# Designing Against an Exposed Tryptophan

A tryptophan stands on a surface loop of this target, followed by a glycine and a histidine, and offers a broad aromatic face to whatever docks there. Around it lie a second tryptophan near the chain's end, several phenylalanines, and a scatter of charged residues. The target is a DUF2262 domain-containing protein from Xanthocytophaga, and the sequence shown may be one domain of it.

Target sequence: MSLQEYTLNQQLGSYEKNALIFSNQVRIAFDEQETALFDLEEYTLQIEQRLDWVKSNKELLDAELFALYPGYLEDEDDWEENPISEQEFVNRIQIDGINFFQDLSFQIFYNDGDTFWGHSIIIEVNENCDIDQTTIWG

The binder is a 67-residue miniprotein whose two helices both face the target. Each variant below carries several edits to the current baseline, which changes only when a variant ranks higher. Structures and rankings alike are computed; no experiment backs them.

Starting design: MSPRGKFQFRQMVYWSQLRAERREKNFLAKHGGNPSGEDAKDFMERNREALEDDFEKIIDFLKREMQ

Folding the sequences together gives this model.
Amino acid sequence: MSLQEYTLNQQLGSYEKNALIFSNQVRIAFDEQETALFDLEEYTLQIEQRLDWVKSNKELLDAELFALYPGYLEDEDDWEENPISEQEFVNRIQIDGINFFQDLSFQIFYNDGDTFWGHSIIIEVNENCDIDQTTIWG
Amino acid sequence: MSPRGKFQFRQMVYWSQLRAERREKNFLAKHGGNPSGEDAKDFMERNREALEDDFEKIIDFLKREMQ
């Protein structure tokens, strides 16, 4: 059974595990209903391949975060006194979650490091590992 | 609502609650675990407003999923 690393979160109806990605503990989750309608060993193997893609493409993902910096500079309410540098802005934003859908597209969640007072940055990636969009929630 | 939409909804709620908990943890750490009554009141109001903004987005998502 390929679920050995995952724990069922009954409240959320999701299987979850933690993985180290970019030196951060990252919550990996998928819908429990996938265990009933899908070859679970193949599904979780496909998840692992996409986690390997994430680990191998830090520069591409960081570019999505760098693209947010002009908007940060324009929003003076985010600064205490002076803007933080572009590199410090990206360094404060830390990966902390990845949700996988049935079609193996996925959402990568980033903690904003309190730069925006507790927002999430979400990079959405299709099943072929093409980045579709980046959004901010919170 | 589709299975994908139901999963997304639960995750939106989870992440919204997680953000609120992180804001509280950061607030308490900033005040040594002992904020003034005025600071605690201001924090609770701001955090409630952030949760309300998240829930407005979640309701909008639900409306799209049910059309």

## Arg10→Phe, Gln11→Asn, Trp15→Val

On helix 1, the binder's Arg10 packs on the target's Leu12. Gln11 hydrogen-bonds to Arg27 and packs on Asn99, while Trp15 covers Asp96, Gly97 and Phe109. Can a ring, a shorter amide and a small aliphatic group replace them?

Prediction: the effect is strongly negative, so the starting design remains the baseline. The model finds no reliable placement, leaving no new contacts to read. Valine's much smaller surface at 15 may contribute, but the edits are not separated.

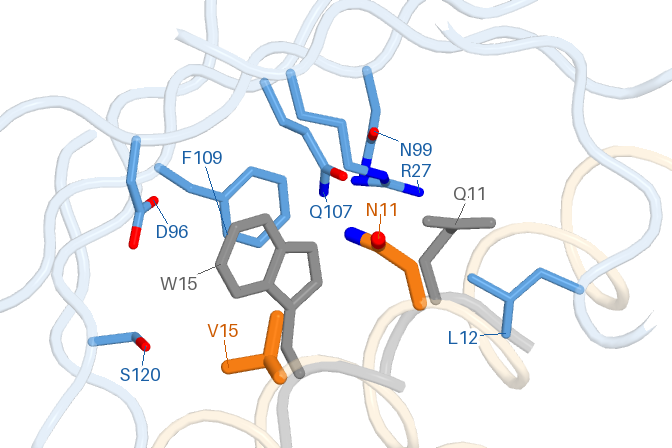
Gln11→Asn and Trp15→Val, with the old side chains in gray, the new ones in orange and target residues including Arg27, Asp96, Asn99 and Phe109 in blue. Throughout, dashed lines are the polar contacts of just the one model drawn; the description keeps to bonds found in a majority of the models.

## Gln11→Glu, Met12→Gln, Ala50→Ser

Gln11 bonds to the target's Arg27 and packs on Asn99; Met12 packs on Trp137; Ala50, on helix 2, only grazes Trp117. What does a negative charge at 11 do, alongside two more polar side chains?

Prediction: essentially no change, and the baseline stays. Glu11 forms a salt bridge with Arg27 and hydrogen bonds to Ser14 and Asn99. Gln12 still packs on Trp137, and Ser50 makes only slight contact with Trp117 and Gly138. Arg10 gains polar contacts with Leu12 and Asp31. Why these gains bring no overall benefit is unclear.

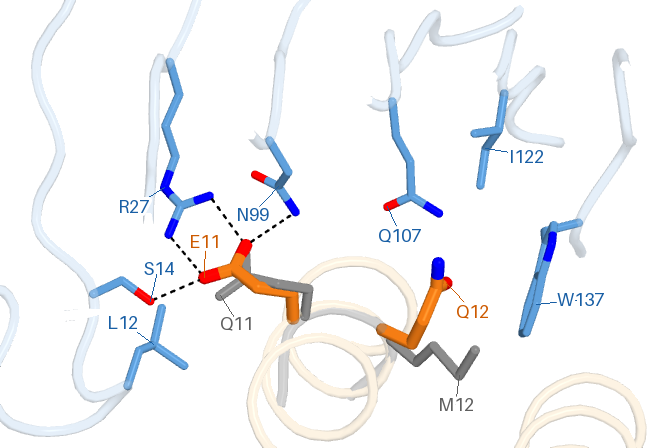
Gln11→Glu and Met12→Gln near the target's Ser14, Arg27, Asn99 and Trp137.

## Arg4→Tyr, Gln11→Leu, Tyr14→Arg, Arg23→Gln

All four sit on helix 1. Arg4 packs on the target's Phe101, pairs with Asp103 and bonds to Ser105. Gln11 meets Arg27 and Asn99, Tyr14 packs on Leu12 and Arg27, and Arg23 grips the backbone of Trp117 and Gly118. Does this redistribution of charge and bulk help?

Prediction: strongly disfavored by the calculation; the baseline is unchanged. The binding pose is too uncertain to assign new contacts. Leucine cannot hydrogen-bond to Arg27 through its side chain, a possible part of the loss.

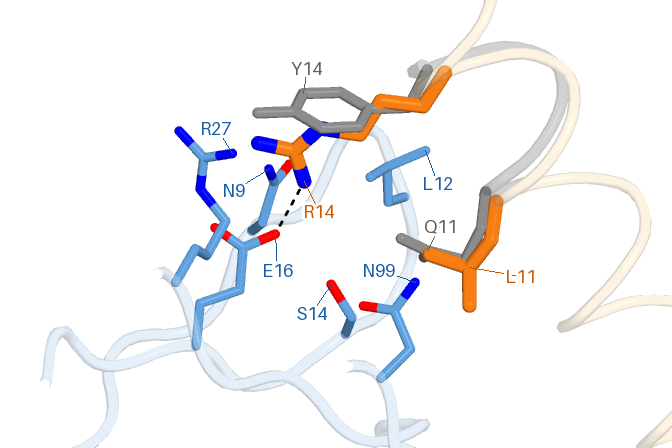
Gln11→Leu and Tyr14→Arg beside the target's Leu12, Ser14, Arg27 and Asn99.

## Pro35→Ile, Gly37→Ala, Asn47→Gln

Pro35 lies in the loop between the helices and Gly37 near the start of helix 2; neither has a steady target contact. Asn47 brushes the target's Trp117. Do edits this far out matter?

Prediction: the ranking is about level, and the baseline carries on. Ile35 and Ala37 still lack steady contacts, and Gln47 touches Trp117 as lightly as before. With so little altered at the interface, a flat result is unsurprising.

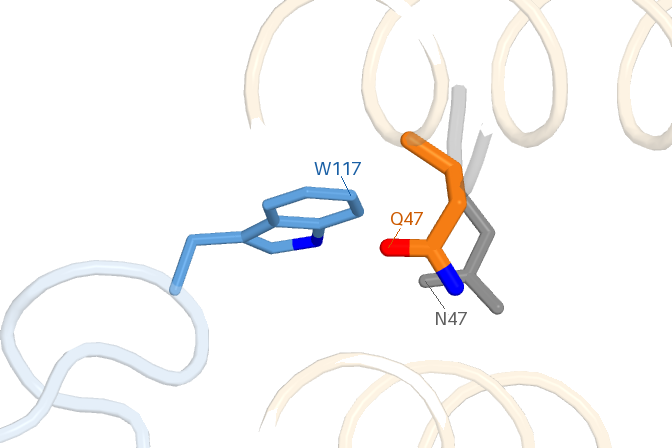
Asn47→Gln beside the target's Trp117.

## Trp15→Val, Asn47→Thr, Ala50→Leu

Trp15 covers the target's Asp96, Gly97 and Phe109, while Asn47 and Ala50 both lightly touch Trp117. Can valine work at 15 with different partners on helix 2?

Prediction: a much poorer predicted binder, so the baseline holds. No trustworthy pose emerges. Lost aromatic surface at 15 is again a candidate reason, although the helix 2 edits could share the blame.

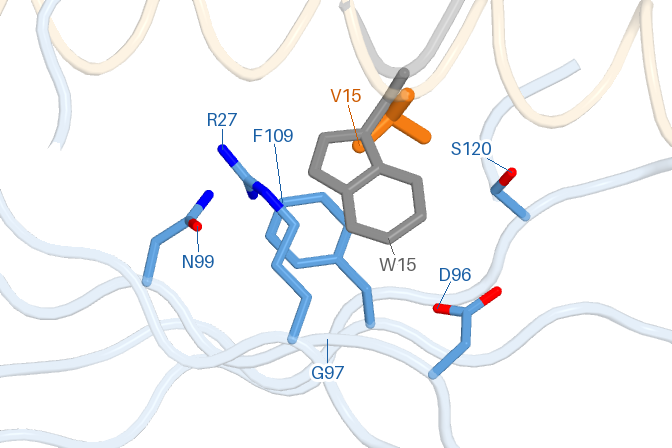
Trp15→Val near the target's Asp96, Gly97, Asn99 and Phe109.

## Phe7→Gly, Arg19→Lys, Asn47→Leu

Phe7 packs on the target's Phe30, Asp31, Asn99 and Phe101. Arg19 packs on His119, Ser120, Trp137 and Gly138 and hydrogen-bonds to Ser120; Asn47 grazes Trp117. How much do these side chains matter?

Prediction: the effect is heavily negative, and the baseline does not move. The new contacts cannot be resolved. Glycine has no side chain with which to fill Phe7's place, which probably hurts.

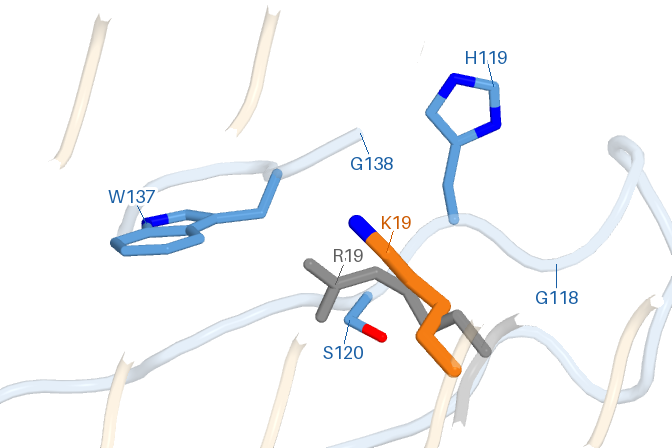
Arg19→Lys near the target's Gly118, His119, Ser120, Trp137 and Gly138.

## Pro3→Ala, Arg4→Tyr, Arg46→Ile, Asp54→Glu

Pro3 skims the target's Asp31 and Gln33. Arg4 engages Phe101, Asp103 and Ser105; Arg46 packs on Trp117; Asp54 bonds to the backbone of Gly138. Would a ring at 4 and an aliphatic group at 46 serve instead?

Prediction: a poorer predicted binder, and the baseline stays. Tyr4 keeps Phe101 but loses Asp103 and Ser105, as expected without arginine's charge. Ile46 has no steady contact, and Glu54 packs on Gly138 without the hydrogen bond. Ala3 touches what Pro3 did. Phe7 also loses Asn99, and Arg23 loses Trp117.

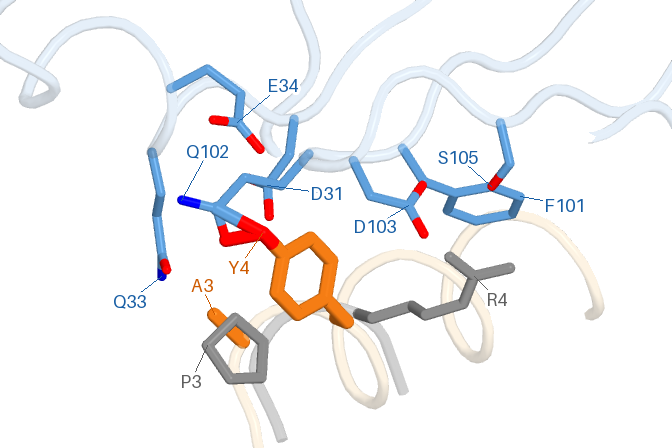
Pro3→Ala and Arg4→Tyr near the target's Asp31, Phe101, Asp103 and Ser105.

## Arg10→Ala, Arg46→Met, Ile58→Val

Arg10 packs on the target's Leu12, Arg46 on Trp117 and Ile58 on Trp137. Can all three be trimmed or neutralized?

Prediction: the variant is disfavored by the calculation, leaving the baseline in place. Ala10 still packs on Leu12 and Met46 on Trp117, but Val58 has no steady contact. Valine is slightly smaller than isoleucine, which may explain that lost contact.

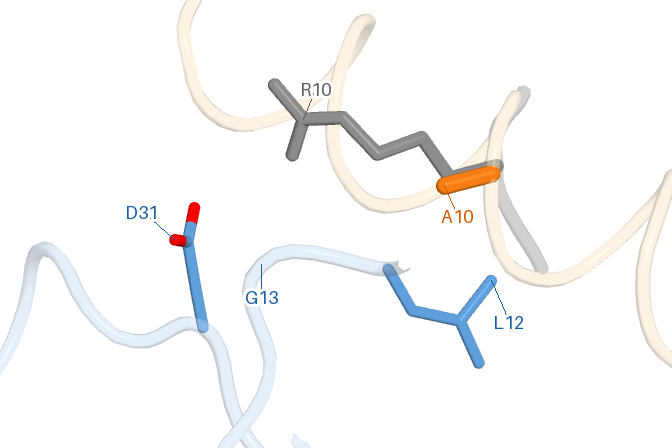
Arg10→Ala beside the target's Leu12, Gly13 and Asp31.

## Arg22→Leu, Phe43→Tyr, Arg46→Lys

Arg22 forms a salt bridge with the target's Asp96 and packs on Asn111. Across on helix 2, Phe43 and Arg46 pack on Trp117. Are leucine, tyrosine and lysine close enough substitutes?

Prediction: no; the predicted effect is severely negative, and the baseline survives. The model cannot settle on a pose. Leucine has no charge to pair with Asp96, one likely factor among three edits.

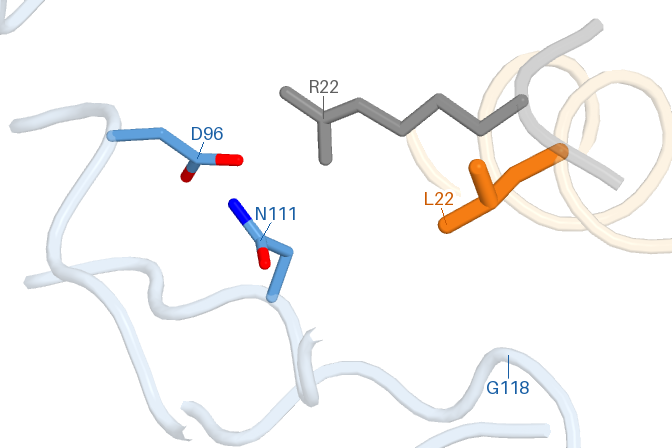
Arg22→Leu near the target's Asp96, Asn111 and Gly118.

## Arg4→Tyr, Phe7→Leu, Arg22→Lys, Arg46→Asp

Arg4 meets the target's Phe101, Asp103 and Ser105; Phe7 packs on Phe30, Asp31, Asn99 and Phe101; Arg22 pairs with Asp96; Arg46 covers Trp117. What if one ring is added, another removed, and the charges altered?

Prediction: a far poorer predicted binder, so nothing is carried forward. The new interface is not reliably defined. Tyr4 lacks the positive charge that pairs with Asp103, a plausible contributor.

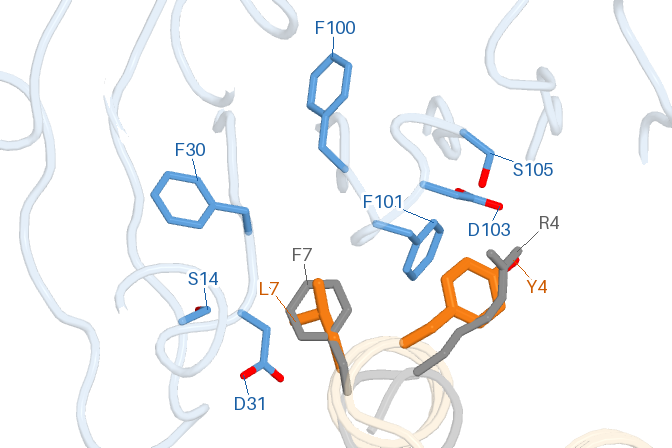
Arg4→Tyr and Phe7→Leu near the target's Phe30, Asp31, Phe101 and Asp103.

## Gln8→Glu, Gln11→Glu, Arg64→Lys

Gln8 packs on the target's Phe101, Gln11 bonds to Arg27 and packs on Asn99, and Arg64 has no steady contact. Does added negative charge on helix 1 suit this surface?

Prediction: the effect is positive, and this variant becomes the baseline. Glu8 still packs on Phe101. Glu11 forms a salt bridge with Arg27 and hydrogen-bonds to Asn99, a sensible pairing of opposite charges. Arg10 gains contacts with Leu12 and Asp31, and Asp54 packs on Trp137. Since Gln11→Glu made no net difference in other company, the improvement cannot be assigned to it alone.

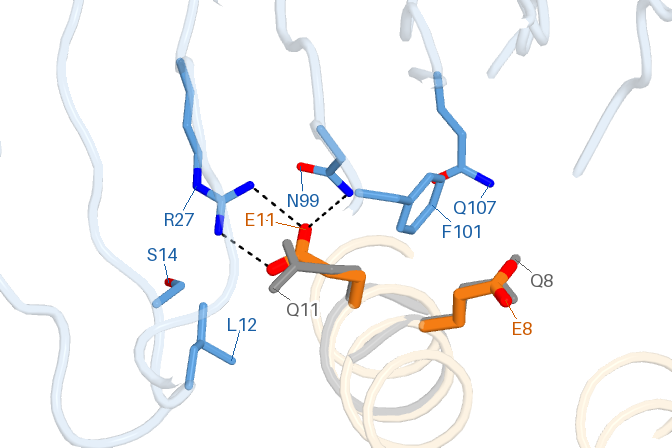
Gln8→Glu and Gln11→Glu near the target's Arg27, Asn99, Phe101 and Gln107.

## Arg23→Asn, Asn26→Gln, Asp53→Ser, Asp54→Val

Arg23 bonds to the backbone of the target's Trp117 and Gly118, and Asn26 packs on Asp114. Asp53 is without steady contact, while Asp54 packs on Trp137 and bonds to Gly138's backbone. Can smaller or neutral groups hold this edge?

Prediction: strongly disfavored, and the new baseline stands. Asn23 keeps only Gly118, Gln26 grazes Asn111 and Asp114, and Val54 barely reaches Gly138. Ser53 does pack on Gly138, and Glu8 bonds to Gln107, but Arg19 loses Trp137 and Phe43 loses Trp117. Valine's nonpolar side chain cannot replace Asp54's hydrogen bond.

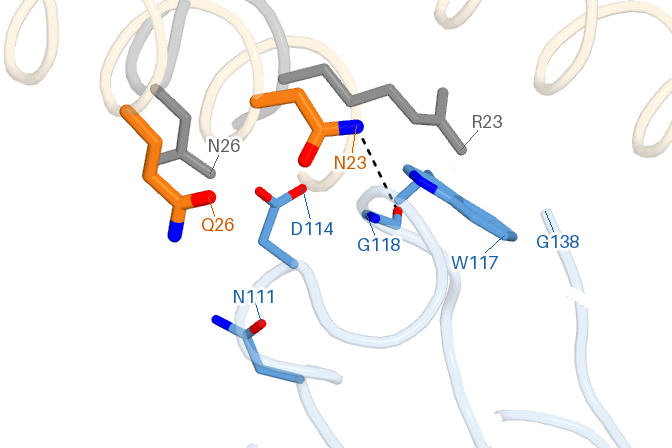
Arg23→Asn and Asn26→Gln near the target's Asp114, Trp117 and Gly118.

## Phe9→Tyr, Glu45→Lys, Ala50→Ser, Met66→Leu

Phe9, Glu45 and Met66 have no steady target contacts; Ala50 brushes the target's Trp117 and Gly138. Can such peripheral edits shift the ranking?

Prediction: this is a better predicted binder and the next baseline. Ser50 now hydrogen-bonds to Trp117, something alanine's side chain cannot do, and Arg23 packs on Gly138. The other three still make no steady contact, so their share is unknown.

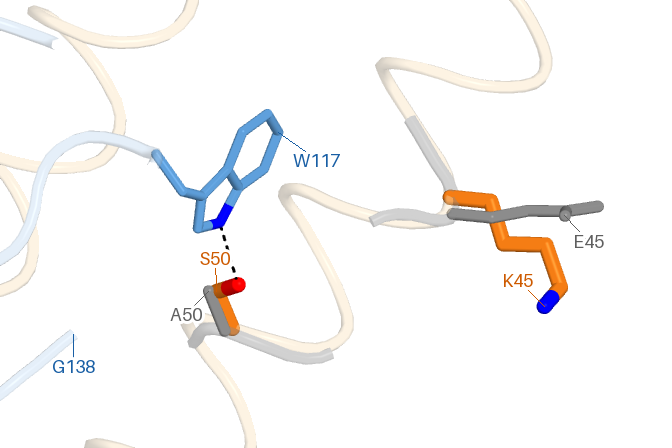
Glu45→Lys and Ala50→Ser near the target's Trp117 and Gly138.

## Phe7→Trp, Glu8→Gln, Arg19→Met, Phe43→Gly

Phe7 packs on the target's Phe30, Asp31, Asn99 and Phe101, and Glu8 on Phe101. Arg19 holds His119, Ser120 and Trp137; Phe43 covers Trp117. Does a larger ring at 7 make up for less at 43?

Prediction: the effect is strongly negative, and the baseline remains. Trp7 keeps its predecessor's contacts and adds Ser14 and Phe100, while Gln8 stays on Phe101. Met19 reaches Asn111, Gly118, His119 and Ser120 but not Trp137. Gly43 barely meets Trp117, perhaps because it has no side chain. Arg10 also loses its salt bridge with Asp31.

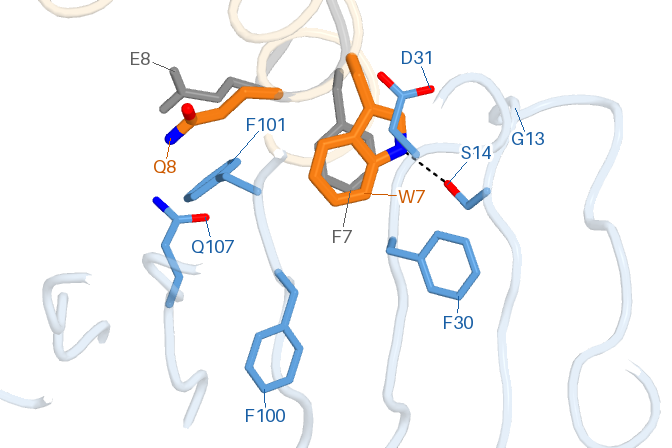
Phe7→Trp and Glu8→Gln near the target's Ser14, Phe30, Phe100 and Phe101.

## Phe7→His, Arg10→His, Glu11→Trp

Phe7 sits against the target's Phe30, Asp31, Asn99 and Phe101. Arg10 contacts Leu12 and Asp31, and Glu11 pairs with Arg27 and bonds to Asn99. Can three rings do this work?

Prediction: a far poorer predicted binder; the baseline is kept. His7 packs only on Asp31, and His10 merely grazes Leu12. Trp11 bonds to Ser14 and packs on Ala29 and Asn99, but has no negative charge to pair with Arg27.

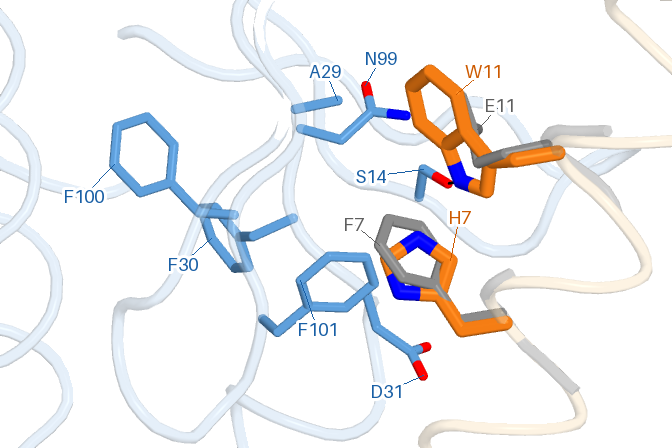
Phe7→His and Glu11→Trp near the target's Ser14, Ala29, Asp31 and Phe101.

## Trp15→Arg, Asn47→Gln, Glu52→Asp, Lys64→Glu

Trp15 covers the target's Asp96, Gly97 and Phe109, and Asn47 now packs on Trp117. Glu52 and Lys64 lack steady contacts. Could a positive charge at 15 exploit Asp96?

Prediction: the variant is disfavored, and the baseline persists. Arg15 does form a salt bridge with Asp96 and packs on Phe109, but it also sits near Arg27, where like charges should repel. Gln47 keeps Trp117; Asp52 and Glu64 remain without steady contacts. Arg46 gains a salt bridge with Asp78, while Arg23 no longer packs on Gly118.

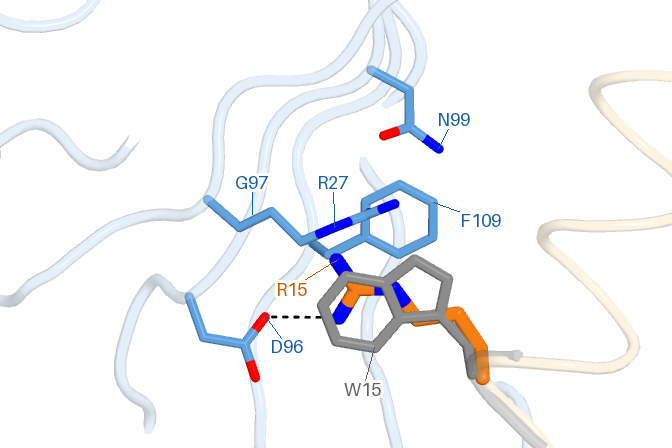
Trp15→Arg near the target's Arg27, Asp96, Gly97 and Phe109.

## Arg4→Ile, Tyr14→Asp, Trp15→Tyr, Arg22→Glu

Arg4 engages the target's Phe101, Asp103 and Ser105; Tyr14 packs on Leu12 and Arg27; Trp15 covers Asp96, Gly97 and Phe109; Arg22 pairs with Asp96. Will the site accept less positive charge and a smaller ring?

Prediction: the effect is sharply negative, leaving the baseline as it was. No dependable pose is available. Glu22 would put a negative charge where Arg22 met the negative Asp96, a likely problem.

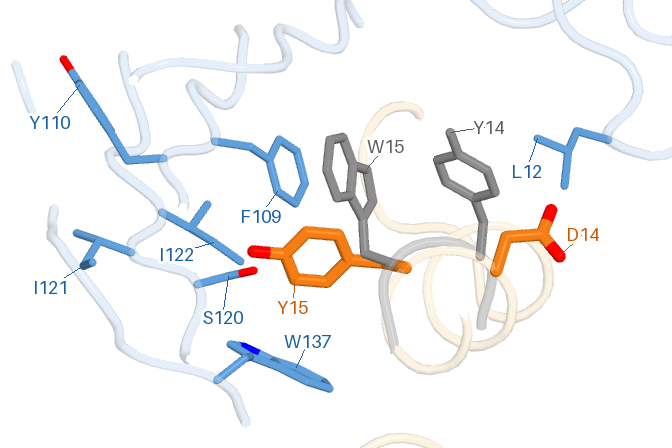
Tyr14→Asp and Trp15→Tyr laid onto the earlier design's pose, near the target's Leu12, Phe109, Ser120 and Trp137.

## Phe7→Lys, Arg23→Gln, Lys30→Tyr

Phe7 packs on the target's Phe30, Asp31, Asn99 and Phe101. Arg23 holds Trp117, Gly118 and Gly138, and Lys30 grazes Asp114. Does a charged chain at 7 find a partner?

Prediction: strongly disfavored by the calculation; the baseline stays. Lys7 bonds to Ser14 and keeps Asp31 and Phe101, but lies near the like-charged Arg27. Gln23 bonds to Asp114 and Gly118's backbone and still packs on Trp117. Tyr30 has no steady contact. Arg19 loses its bond to Ser120, and Glu11 its bond to Asn99.

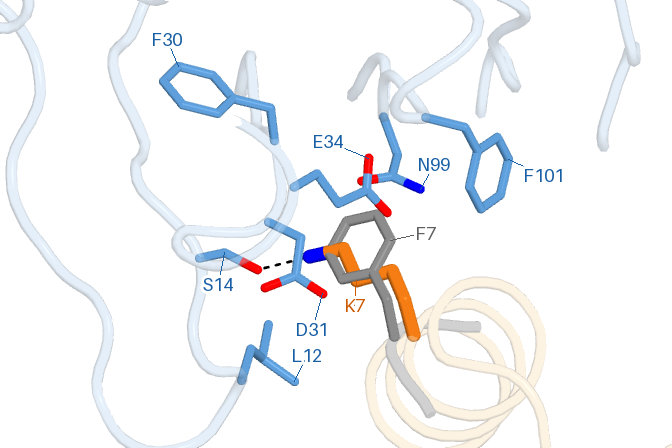
Phe7→Lys near the target's Ser14, Phe30, Asp31 and Phe101.

## Met12→Leu, Arg19→Lys, Arg23→Lys

Met12 packs on the target's Trp137. Arg19 packs on His119, Ser120 and Trp137 and bonds to Ser120, while Arg23 grips Trp117, Gly118 and Gly138. Is positive charge alone enough at 19 and 23?

Prediction: a much poorer predicted binder, so the baseline is final. Leu12 packs on Phe109 and Trp137. Lys19 keeps His119 and gains Gly118 but loses Ser120 and Trp137; Lys23 keeps a backbone bond to Trp117 and packing on Gly118. Lysine lacks arginine's broad, flat end group, which may explain the thinner contacts.

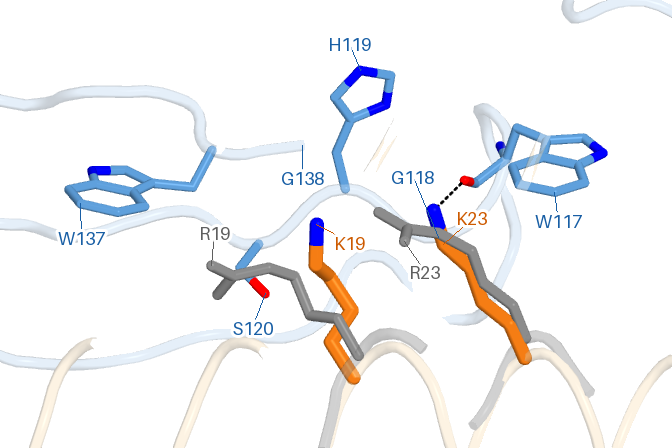
Arg19→Lys and Arg23→Lys near the target's Trp117, His119, Ser120 and Trp137.

## The best design

The variant with Phe9→Tyr, Glu45→Lys, Ala50→Ser and Met66→Leu remains the best. It also carries Gln8→Glu, Gln11→Glu and Arg64→Lys, and ranks far above the starting design as a predicted binder.

Final design: MSPRGKFEYREMVYWSQLRAERREKNFLAKHGGNPSGEDAKDFMKRNRESLEDDFEKIIDFLKKELQ

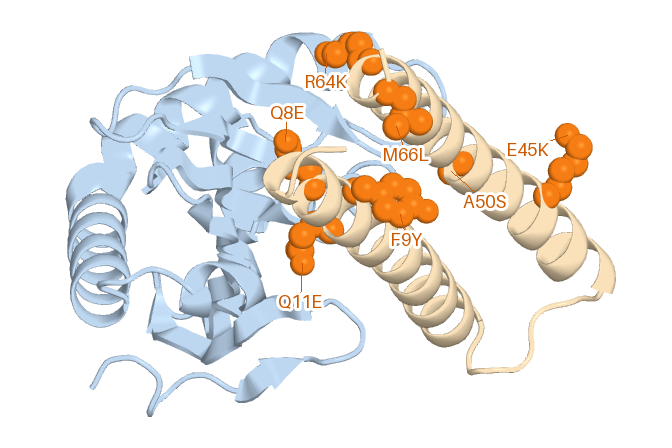
The whole final complex, with the target in pale blue, the binder in pale orange and the side chains that differ from the start as orange spheres.

## What this target wants from a binder

The predictions favor a helix 1 that alternates aromatic and charged contacts. Phe7 and Trp15 are best kept: every replacement tried ranked lower, even Trp7 with its added contacts and Arg15 with its salt bridge. Tyr14 also looks worth keeping. Arginine is favored at 4, 19, 22 and 23, where it meets acidic side chains, Ser120 or loop backbone; lysine at 19, 22 or 23 appeared only in variants that ranked far lower. At 10, arginine can reach both Leu12 and Asp31. At 11, glutamate suits the target's Arg27, though its benefit depended on the accompanying edits.

Helix 2 should cover the two tryptophans. The predictions favor Phe43 and Arg46 against Trp117, Ile58 against Trp137, a small polar serine at 50, and Asp54 at Gly138's backbone.

Avoid shrinking the aromatic contacts, reversing the charge opposite Asp96, or placing new positive charge beside Arg27. These lessons come from grouped edits, so each position's own weight remains uncertain.